Side-chain chemistry of a minibinder against a tyrosine recombinase

A surface crowded with arginine and lysine poses a difficult chemical problem: its charges are well solvated, and a binder must repay the cost of any water it displaces. The target here, a tyrosine-type recombinase/integrase from Enterobacteriaceae, presents such a surface to a 67-residue helical minibinder.

The target sequence, possibly a single domain, is: MAKTSAVTPEQAKQIEAVLRQRSEVAADARKLNLQLALRISDLLSVRYDDVQGKFLRLKEGKTGKQRELVLNTEALKLLKRRRKQNPEDIFVFQSKSNRVKGQEPKPVSRVFVAQAIKEASLGIVEPGISVATHSARKTRARALLKAGTPIEVISRMLNHSSPAVTMTYLDITQDEVNQTYQMVI

The starting binder is: QTDDEADDRQFDELARALRERLRRELPGTPTAARYDNDDDLDDLLEQFFAERGGDFTEDDAFRLAQQ

The predicted pose of the binder on its target:
Amino acid sequence: MAKTSAVTPEQAKQIEAVLRQRSEVAADARKLNLQLALRISDLLSVRYDDVQGKFLRLKEGKTGKQRELVLNTEALKLLKRRRKQNPEDIFVFQSKSNRVKGQEPKPVSRVFVAQAIKEASLGIVEPGISVATHSARKTRARALLKAGTPIEVISRMLNHSSPAVTMTYLDITQDEVNQTYQMVI
Amino acid sequence: QTDDEADDRQFDELARALRERLRRELPGTPTAARYDNDDDLDDLLEQFFAERGGDFTEDDAFRLAQQ
Repeated sequence: MAKTSAVTPEQAKQIEAVLRQRSEVAADARKLNLQLALRISDLLSVRYDDVQGKFLRLKEGKTGKQRELVLNTEALKLLKRRRKQNPEDIFVFQSKSNRVKGQEPKPVSRVFVAQAIKEASLGIVEPGISVATHSARKTRARALLKAGTPIEVISRMLNHSSPAVTMTYLDITQDEVNQTYQMVI
Repeated sequence: QTDDEADDRQFDELARALRERLRRELPGTPTAARYDNDDDLDDLLEQFFAERGGDFTEDDAFRLAQQ
């Protein structure tokens, strides 16, 4: 089975370009999640009413816990653009498929987004590497780790039960531990 | 064929069942640890759904998780 992993910043740009040609909503969902690192079910459930100023407030589906996220400039820009293009939508990533016509509004399905991302990543990542809906979470988390963010903070951002879960999730390696010895104090 | 909402429901049911089964049958193993974060389990199932739609069982997914 193909292993899911983070992608490089260059791979992320290439995947977005291909994905956007195939599905604007899937591309926007992934792009926003590179900033928010939410579980895909929580991301797709975001309503415009959940956004107030620079804050996104949501109830996490897995845990039932309330969360408040600070929206950076890129997240705000994306949300404003989608709202302008879709002034009557309830969900930020609202489905426009014929199957939902005449029903209550609902977001695009995770299965649809997952398939679009998989198709867009073909030929961009190495064989044996899988790009899935949560690859954006791993990508952001690995970038934060490289920038020096403490693992405990990353674990809280990902809403993991403990830092040990996050260490396994990010595949912290002996090589990464060995690199810490390069710093002279 | 099922609509997008039905696929998401089937996905959620399989993910919950598979997570429970991994914790029950393989506690303390590297396999259980790998999928305890939920994201990696969901991503595994997404790959399987992309290949087969809804045409697979919990047993299929459990065998796949151990590979």

All structures and binding outcomes here are computed predictions rather than measurements. Each candidate is made from, and compared with, the best design so far, called the current lead.

The first candidate carries L64→T in binder helix 4, where leucine rests against target M1. Predicted affinity rises greatly over the start, and this becomes the current lead. Threonine makes no lasting contact, but the binder shifts, bringing its R34 to target T168 and its D8 into a salt bridge with target R110. The gain may come from this repositioning.

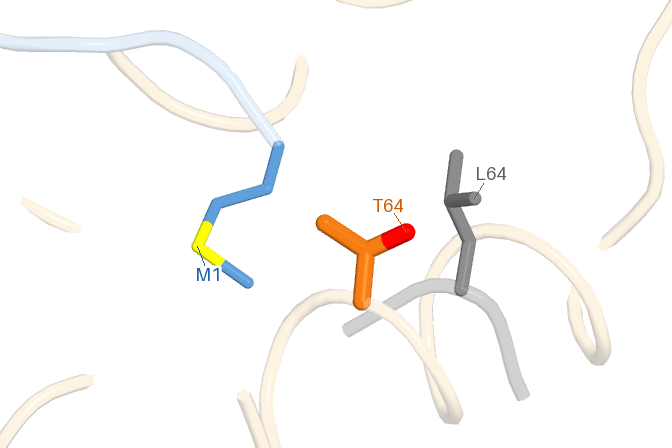
L64→T beside target M1, with the old side chain gray, the new one orange and target residues blue. Each close-up shows one of several predicted models, with close polar atoms joined by dashes; the text goes by what most predictions agree on, which may be fewer bonds.

R34→N, in helix 2, replaces an arginine that contacts target T168, hydrogen-bonds to its backbone and pairs with D171, while lying near the like charge of K138. The edit should make binding much weaker, and is dropped. No reliable pose emerges, but asparagine plausibly lacks the reach and charge for those contacts.

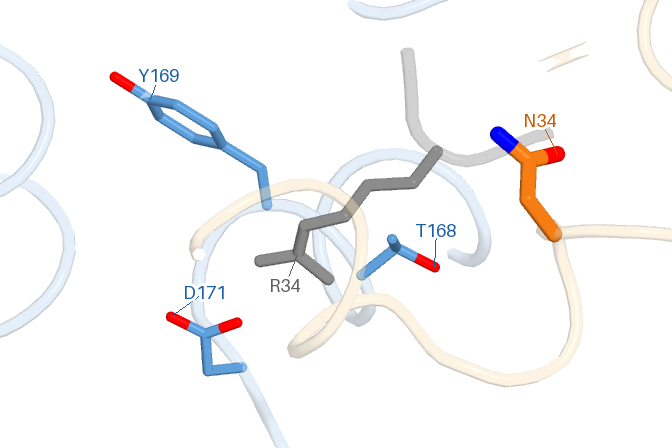
R34→N laid onto the earlier design's pose, with target T168, Y169 and D171.

F11→E changes a helix 1 phenylalanine that lies against target R110. In short, binding is likely worse, and F11 stays. Glutamate forms a salt bridge with that arginine, but an exposed ion pair may be worth less than an aromatic face covering it.

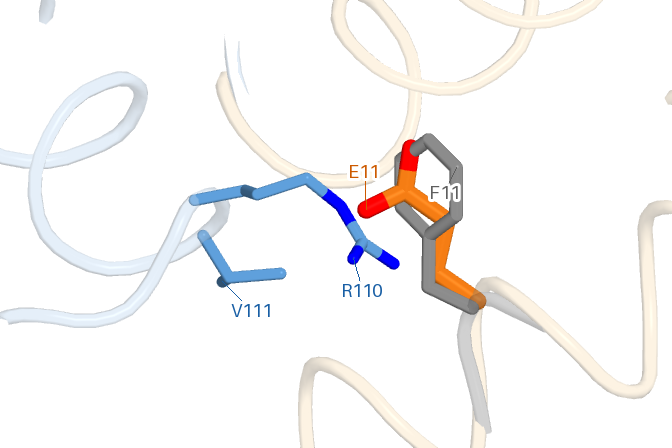
F11→E with target R110 and V111.

The next candidate combines D4→Y in helix 1, where aspartate touches target S109, with D43→E in helix 3, where aspartate pairs with target K138 and hydrogen-bonds to Y169. Modelled affinity increases, and both edits are carried forward. The tyrosine meets target V111 and F112 and hydrogen-bonds to Q115. The glutamate keeps the salt bridge, hydrogen-bonds to target T4 and touches H134. Either the added burial or the longer reach could be responsible.

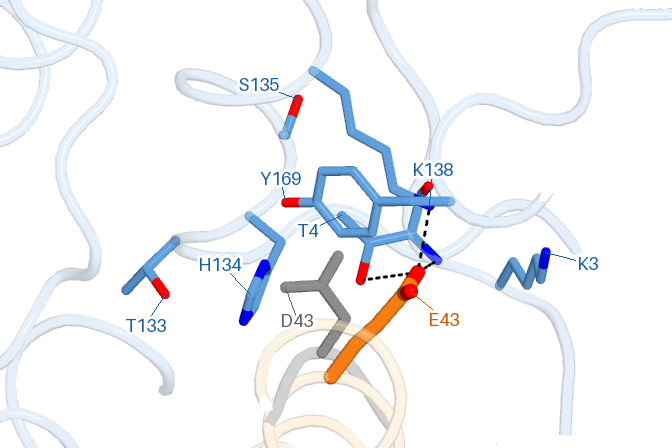
D43→E with target T4, H134, K138 and Y169.

E51→W replaces a helix 3 glutamate that only grazes target M1 and K118. Adding it should weaken binding, so the current lead stands. Tryptophan settles against target K118 and L122, but polar contacts disappear elsewhere, including a salt bridge from binder D3 to target R99. The new packing apparently does not repay those losses or the missing charge.

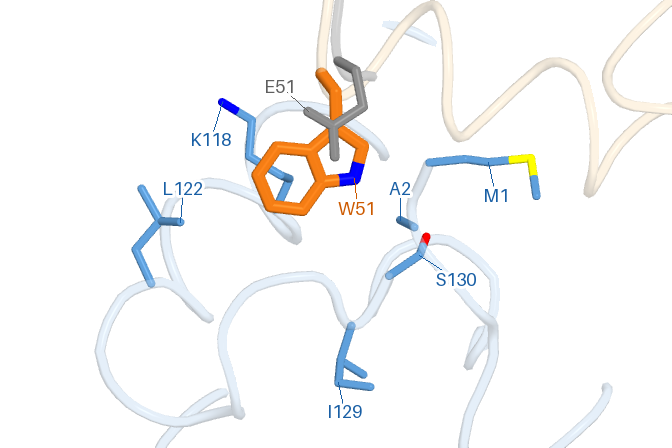
E51→W with target M1, K118 and L122.

D38→Y alters a helix 3 aspartate lying against target K62. The likely result is worse binding, and the edit is set aside. Tyrosine still touches the lysine but cannot complement its charge, which may explain the decline.

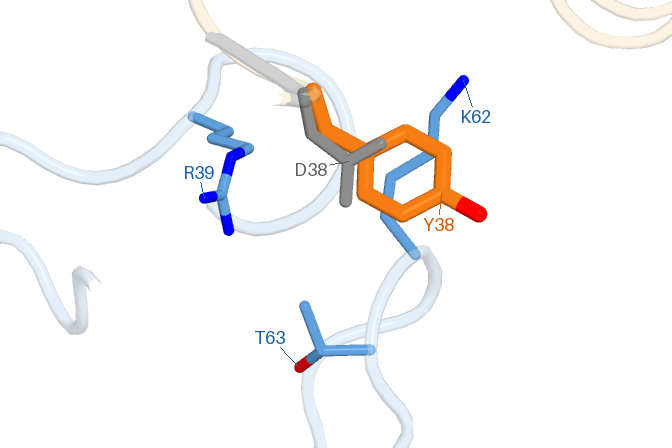
D38→Y with target R39, K62 and T63.

R34→D and D39→Y come together. Binder R34 now touches target K3 and T168. Binder D39, in helix 3, forms salt bridges with target R39 and R137, hydrogen-bonds to H160 and contacts H134 and Y169. Predicted affinity falls far below that of the current lead. Neither new residue holds a contact, and the binder shifts. Dismantling the aspartate's network is a plausible cause, though it cannot be separated from the charge reversal at position 34.

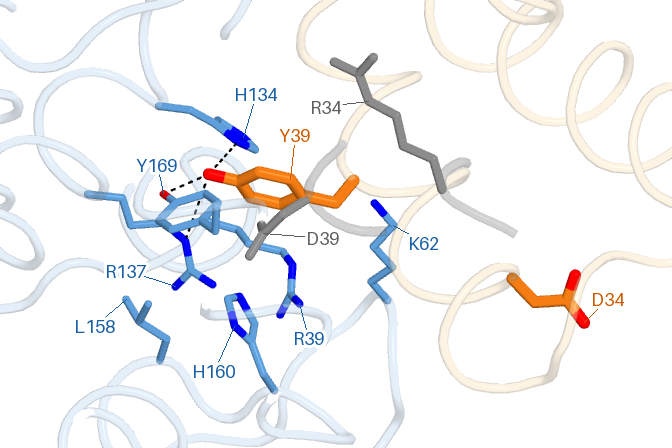
D39→Y and R34→D with target R39, H134, R137, H160 and Y169.

D40→L changes a helix 3 aspartate that leans on target Y169. This should tighten binding, and it joins the current lead. Leucine touches both T168 and Y169 on the target, probably covering them at a lower desolvation cost. Salt bridges to target R110 also rearrange, but they do so with D38→Y too, making them an unlikely explanation alone.

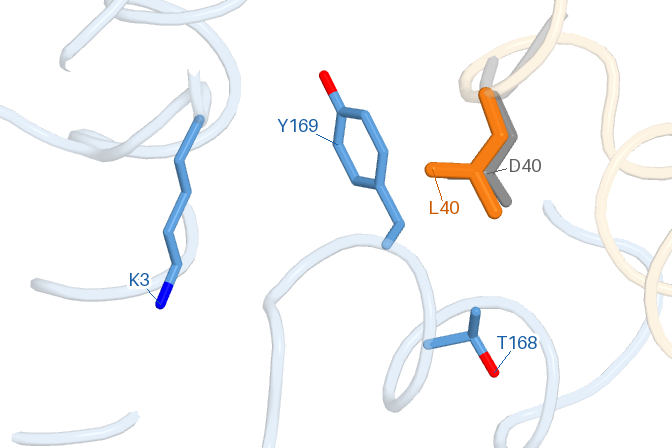
D40→L with target K3, T168 and Y169.

D38→I and F48→R alter two helix 3 residues that contact target K62 and M1, respectively. Binding is likely worse, and neither is kept. Isoleucine stays against the lysine, while arginine only brushes target A2. Losing the acid at position 38 fits the earlier tyrosine result, although adding positive charge near a basic target may also contribute.

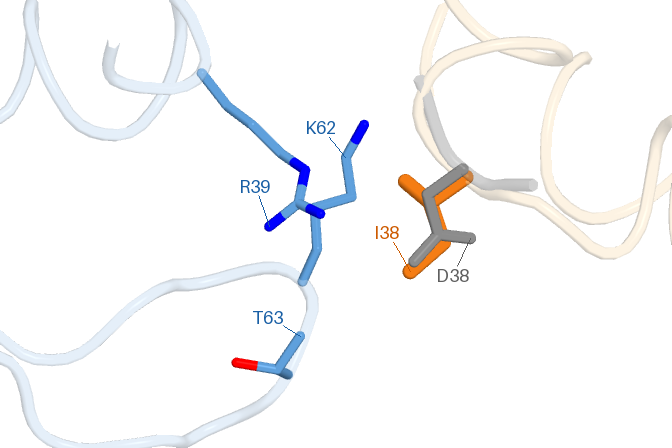
D38→I with target R39, K62 and T63.

D3→L, in the binder's N-terminal loop, replaces an aspartate that lies against target R99 and forms a salt bridge with it. Computed affinity drops sharply, so D3 remains. Leucine finds no stable partner, suggesting that charge helps tether this end of the binder.

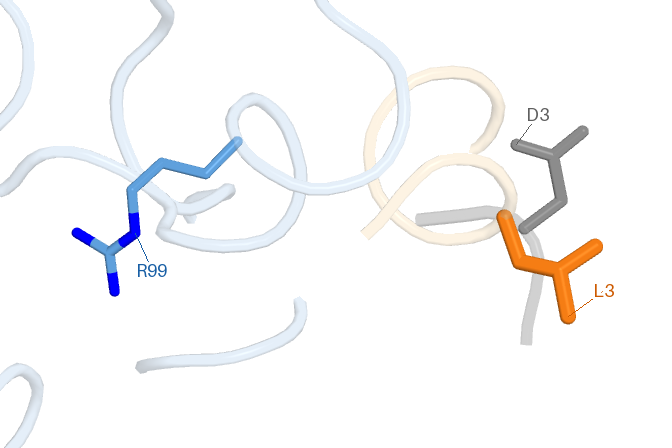
D3→L with target R99.

L40→F revisits the leucine that covers target T168 and Y169. The edit is expected to loosen binding, and leucine is retained. Phenylalanine touches the same pair, but binder N37 loses target V165 and binder D42 loses target H134. The larger ring may displace its neighbours without gaining a partner.

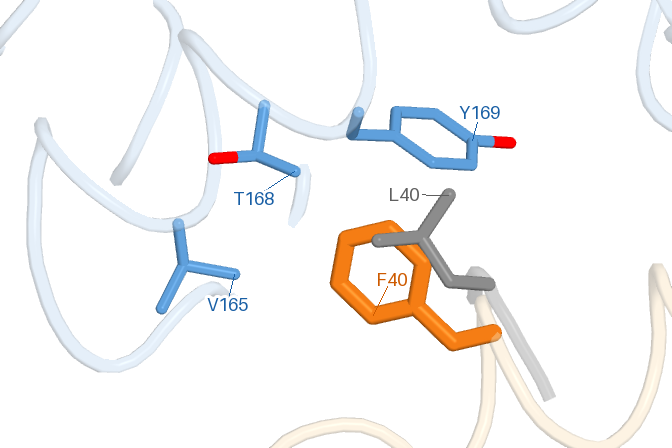
L40→F with target V165, T168 and Y169.

F11→N returns to the helix 1 ring resting on target R110. In brief, binding is likely far worse, and the current lead holds. Asparagine only skims target R110 and V111, while binder D3 and E5 lose their salt bridges. Together with the glutamate result, this suggests that the ring helps seat helix 1.

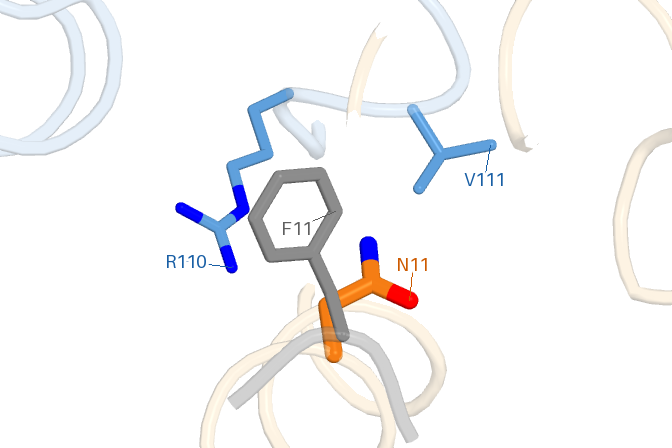
F11→N with target R110 and V111.

R34→H is paired with E46→Y. Binder R34 by now scarcely reaches target T168. Binder E46, in helix 3, pairs with target R110, contacts A114 and A132, and hydrogen-bonds to the T133 side chain and the backbone of T133 and H134. Predicted affinity decreases, and both edits are dropped. Histidine remains marginal, while tyrosine trades the whole network for packing against target I40 and R110. That trade is the likelier cause, though it is not tested alone.

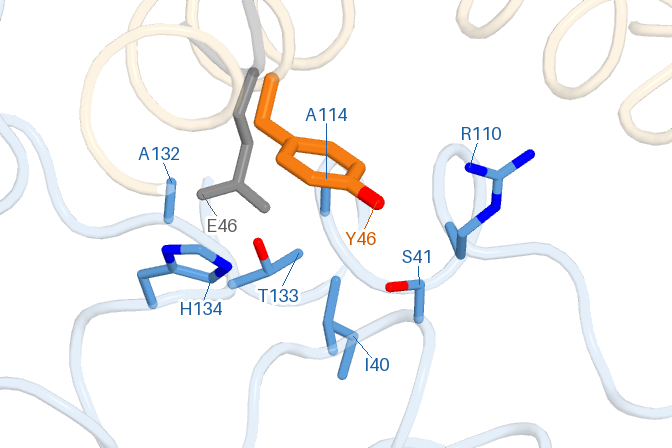
E46→Y with target I40, R110, T133 and H134.

D7→L changes a helix 1 aspartate that sits against target V111. Adding it should strengthen binding, and it enters the current lead. Leucine touches the same valine, with no contact changes elsewhere. The gain probably reflects a better chemical match, since a valine side chain offers a carboxylate nothing in exchange for its water.

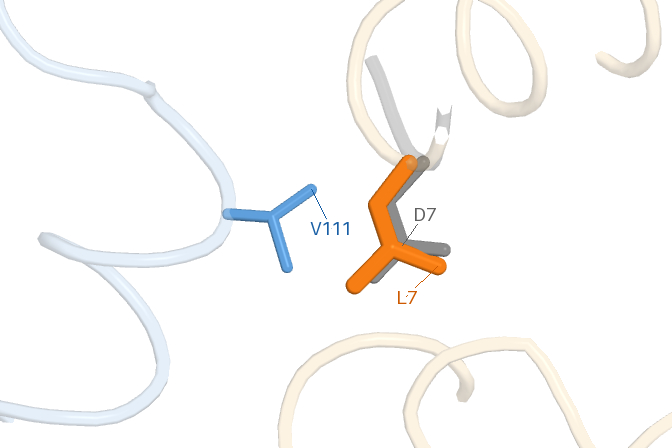
D7→L with target V111.

D8→S alters the neighbouring aspartate, which hydrogen-bonds to target S109 and the backbone of R110 and V111. The prediction is worse binding, so D8 stays. Serine keeps the bond to target S109 but loses both backbone bonds, presumably because one short hydroxyl cannot replace two carboxylate oxygens.

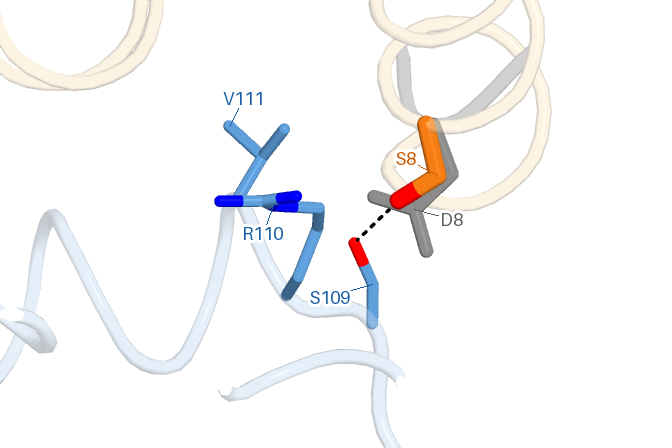
D8→S with target S109, R110 and V111.

N37→W, in the loop before helix 3, replaces an asparagine tucked against target V165. Modelled affinity is far lower than the current lead's, and the edit is discarded. Tryptophan holds no contact, binder L40 loses target Y169, and binder D42 and E46 lose hydrogen bonds to target H134. Its bulk may unseat the adjoining helix.

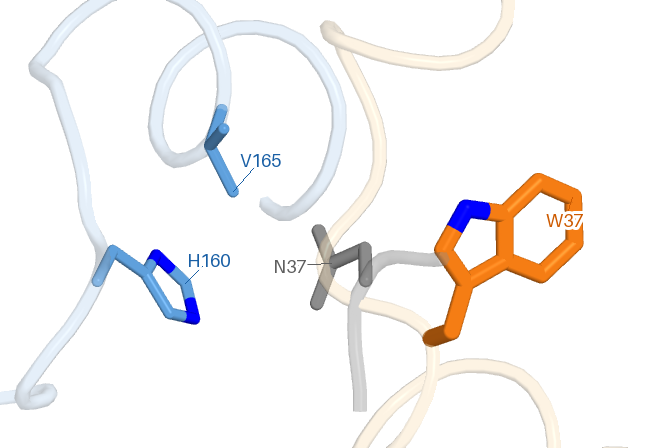
N37→W with target H160 and V165.

F48→L changes a helix 3 phenylalanine that now has no persistent target contact. Binding should be about the same, and the current lead is kept. Leucine merely grazes target M1, consistent with a peripheral position.

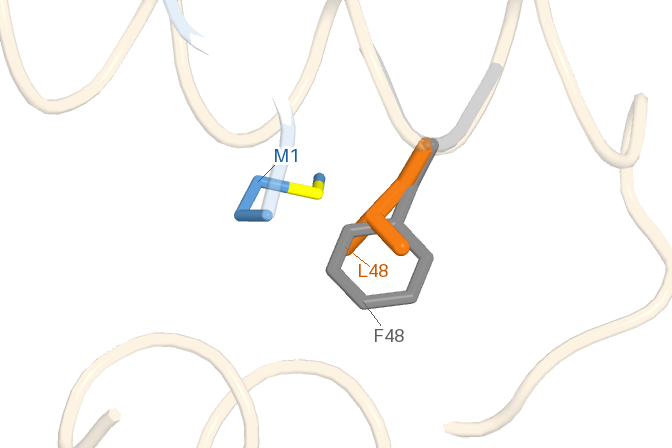
F48→L with target M1.

The best design overall carries D4→Y, D7→L, D40→L, D43→E and L64→T. It is predicted to bind far better than the start, with a confidently modelled interface.

Its sequence is: QTDYEALDRQFDELARALRERLRRELPGTPTAARYDNDDLLDELLEQFFAERGGDFTEDDAFRTAQQ

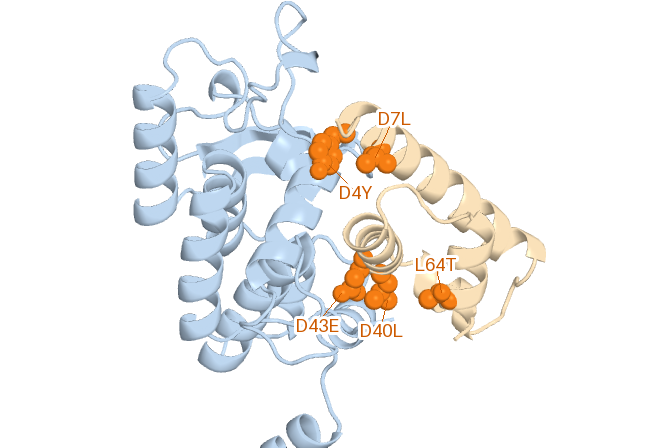
The final complex, with the target pale blue, the binder pale orange and side chains that differ from the start as orange spheres.

The predictions favor acids where they meet basic side chains or hydrogen-bond donors. In binder helix 3, D39 engages target R39 and R137, E46 engages target R110 and the T133–H134 backbone, and D38 pairs with target K62. Binder D42 and E43 add salt bridges to target R110 and K138, respectively. Near the N-terminus, binder D3 lies against target R99, and binder D8 holds the target's R110–V111 backbone.

Between these polar contacts, the predictions favor nonpolar side chains of suitable size: leucine at binder position 7 against target V111, leucine rather than phenylalanine at 40 against target Y169, and phenylalanine at 11 over target R110. Binder Y4, beside target V111 and F112, is supported only jointly with binder E43. Threonine is preferred to leucine at binder position 64, perhaps through the pose, and arginine is best retained at 34.

The edits to avoid, by these predictions, are those that remove a well-paired acid, make binder position 11 small or charged, or place tryptophan at 37 or 51. Even on this basic surface, an acid appears useful only where its immediate neighbours suit it.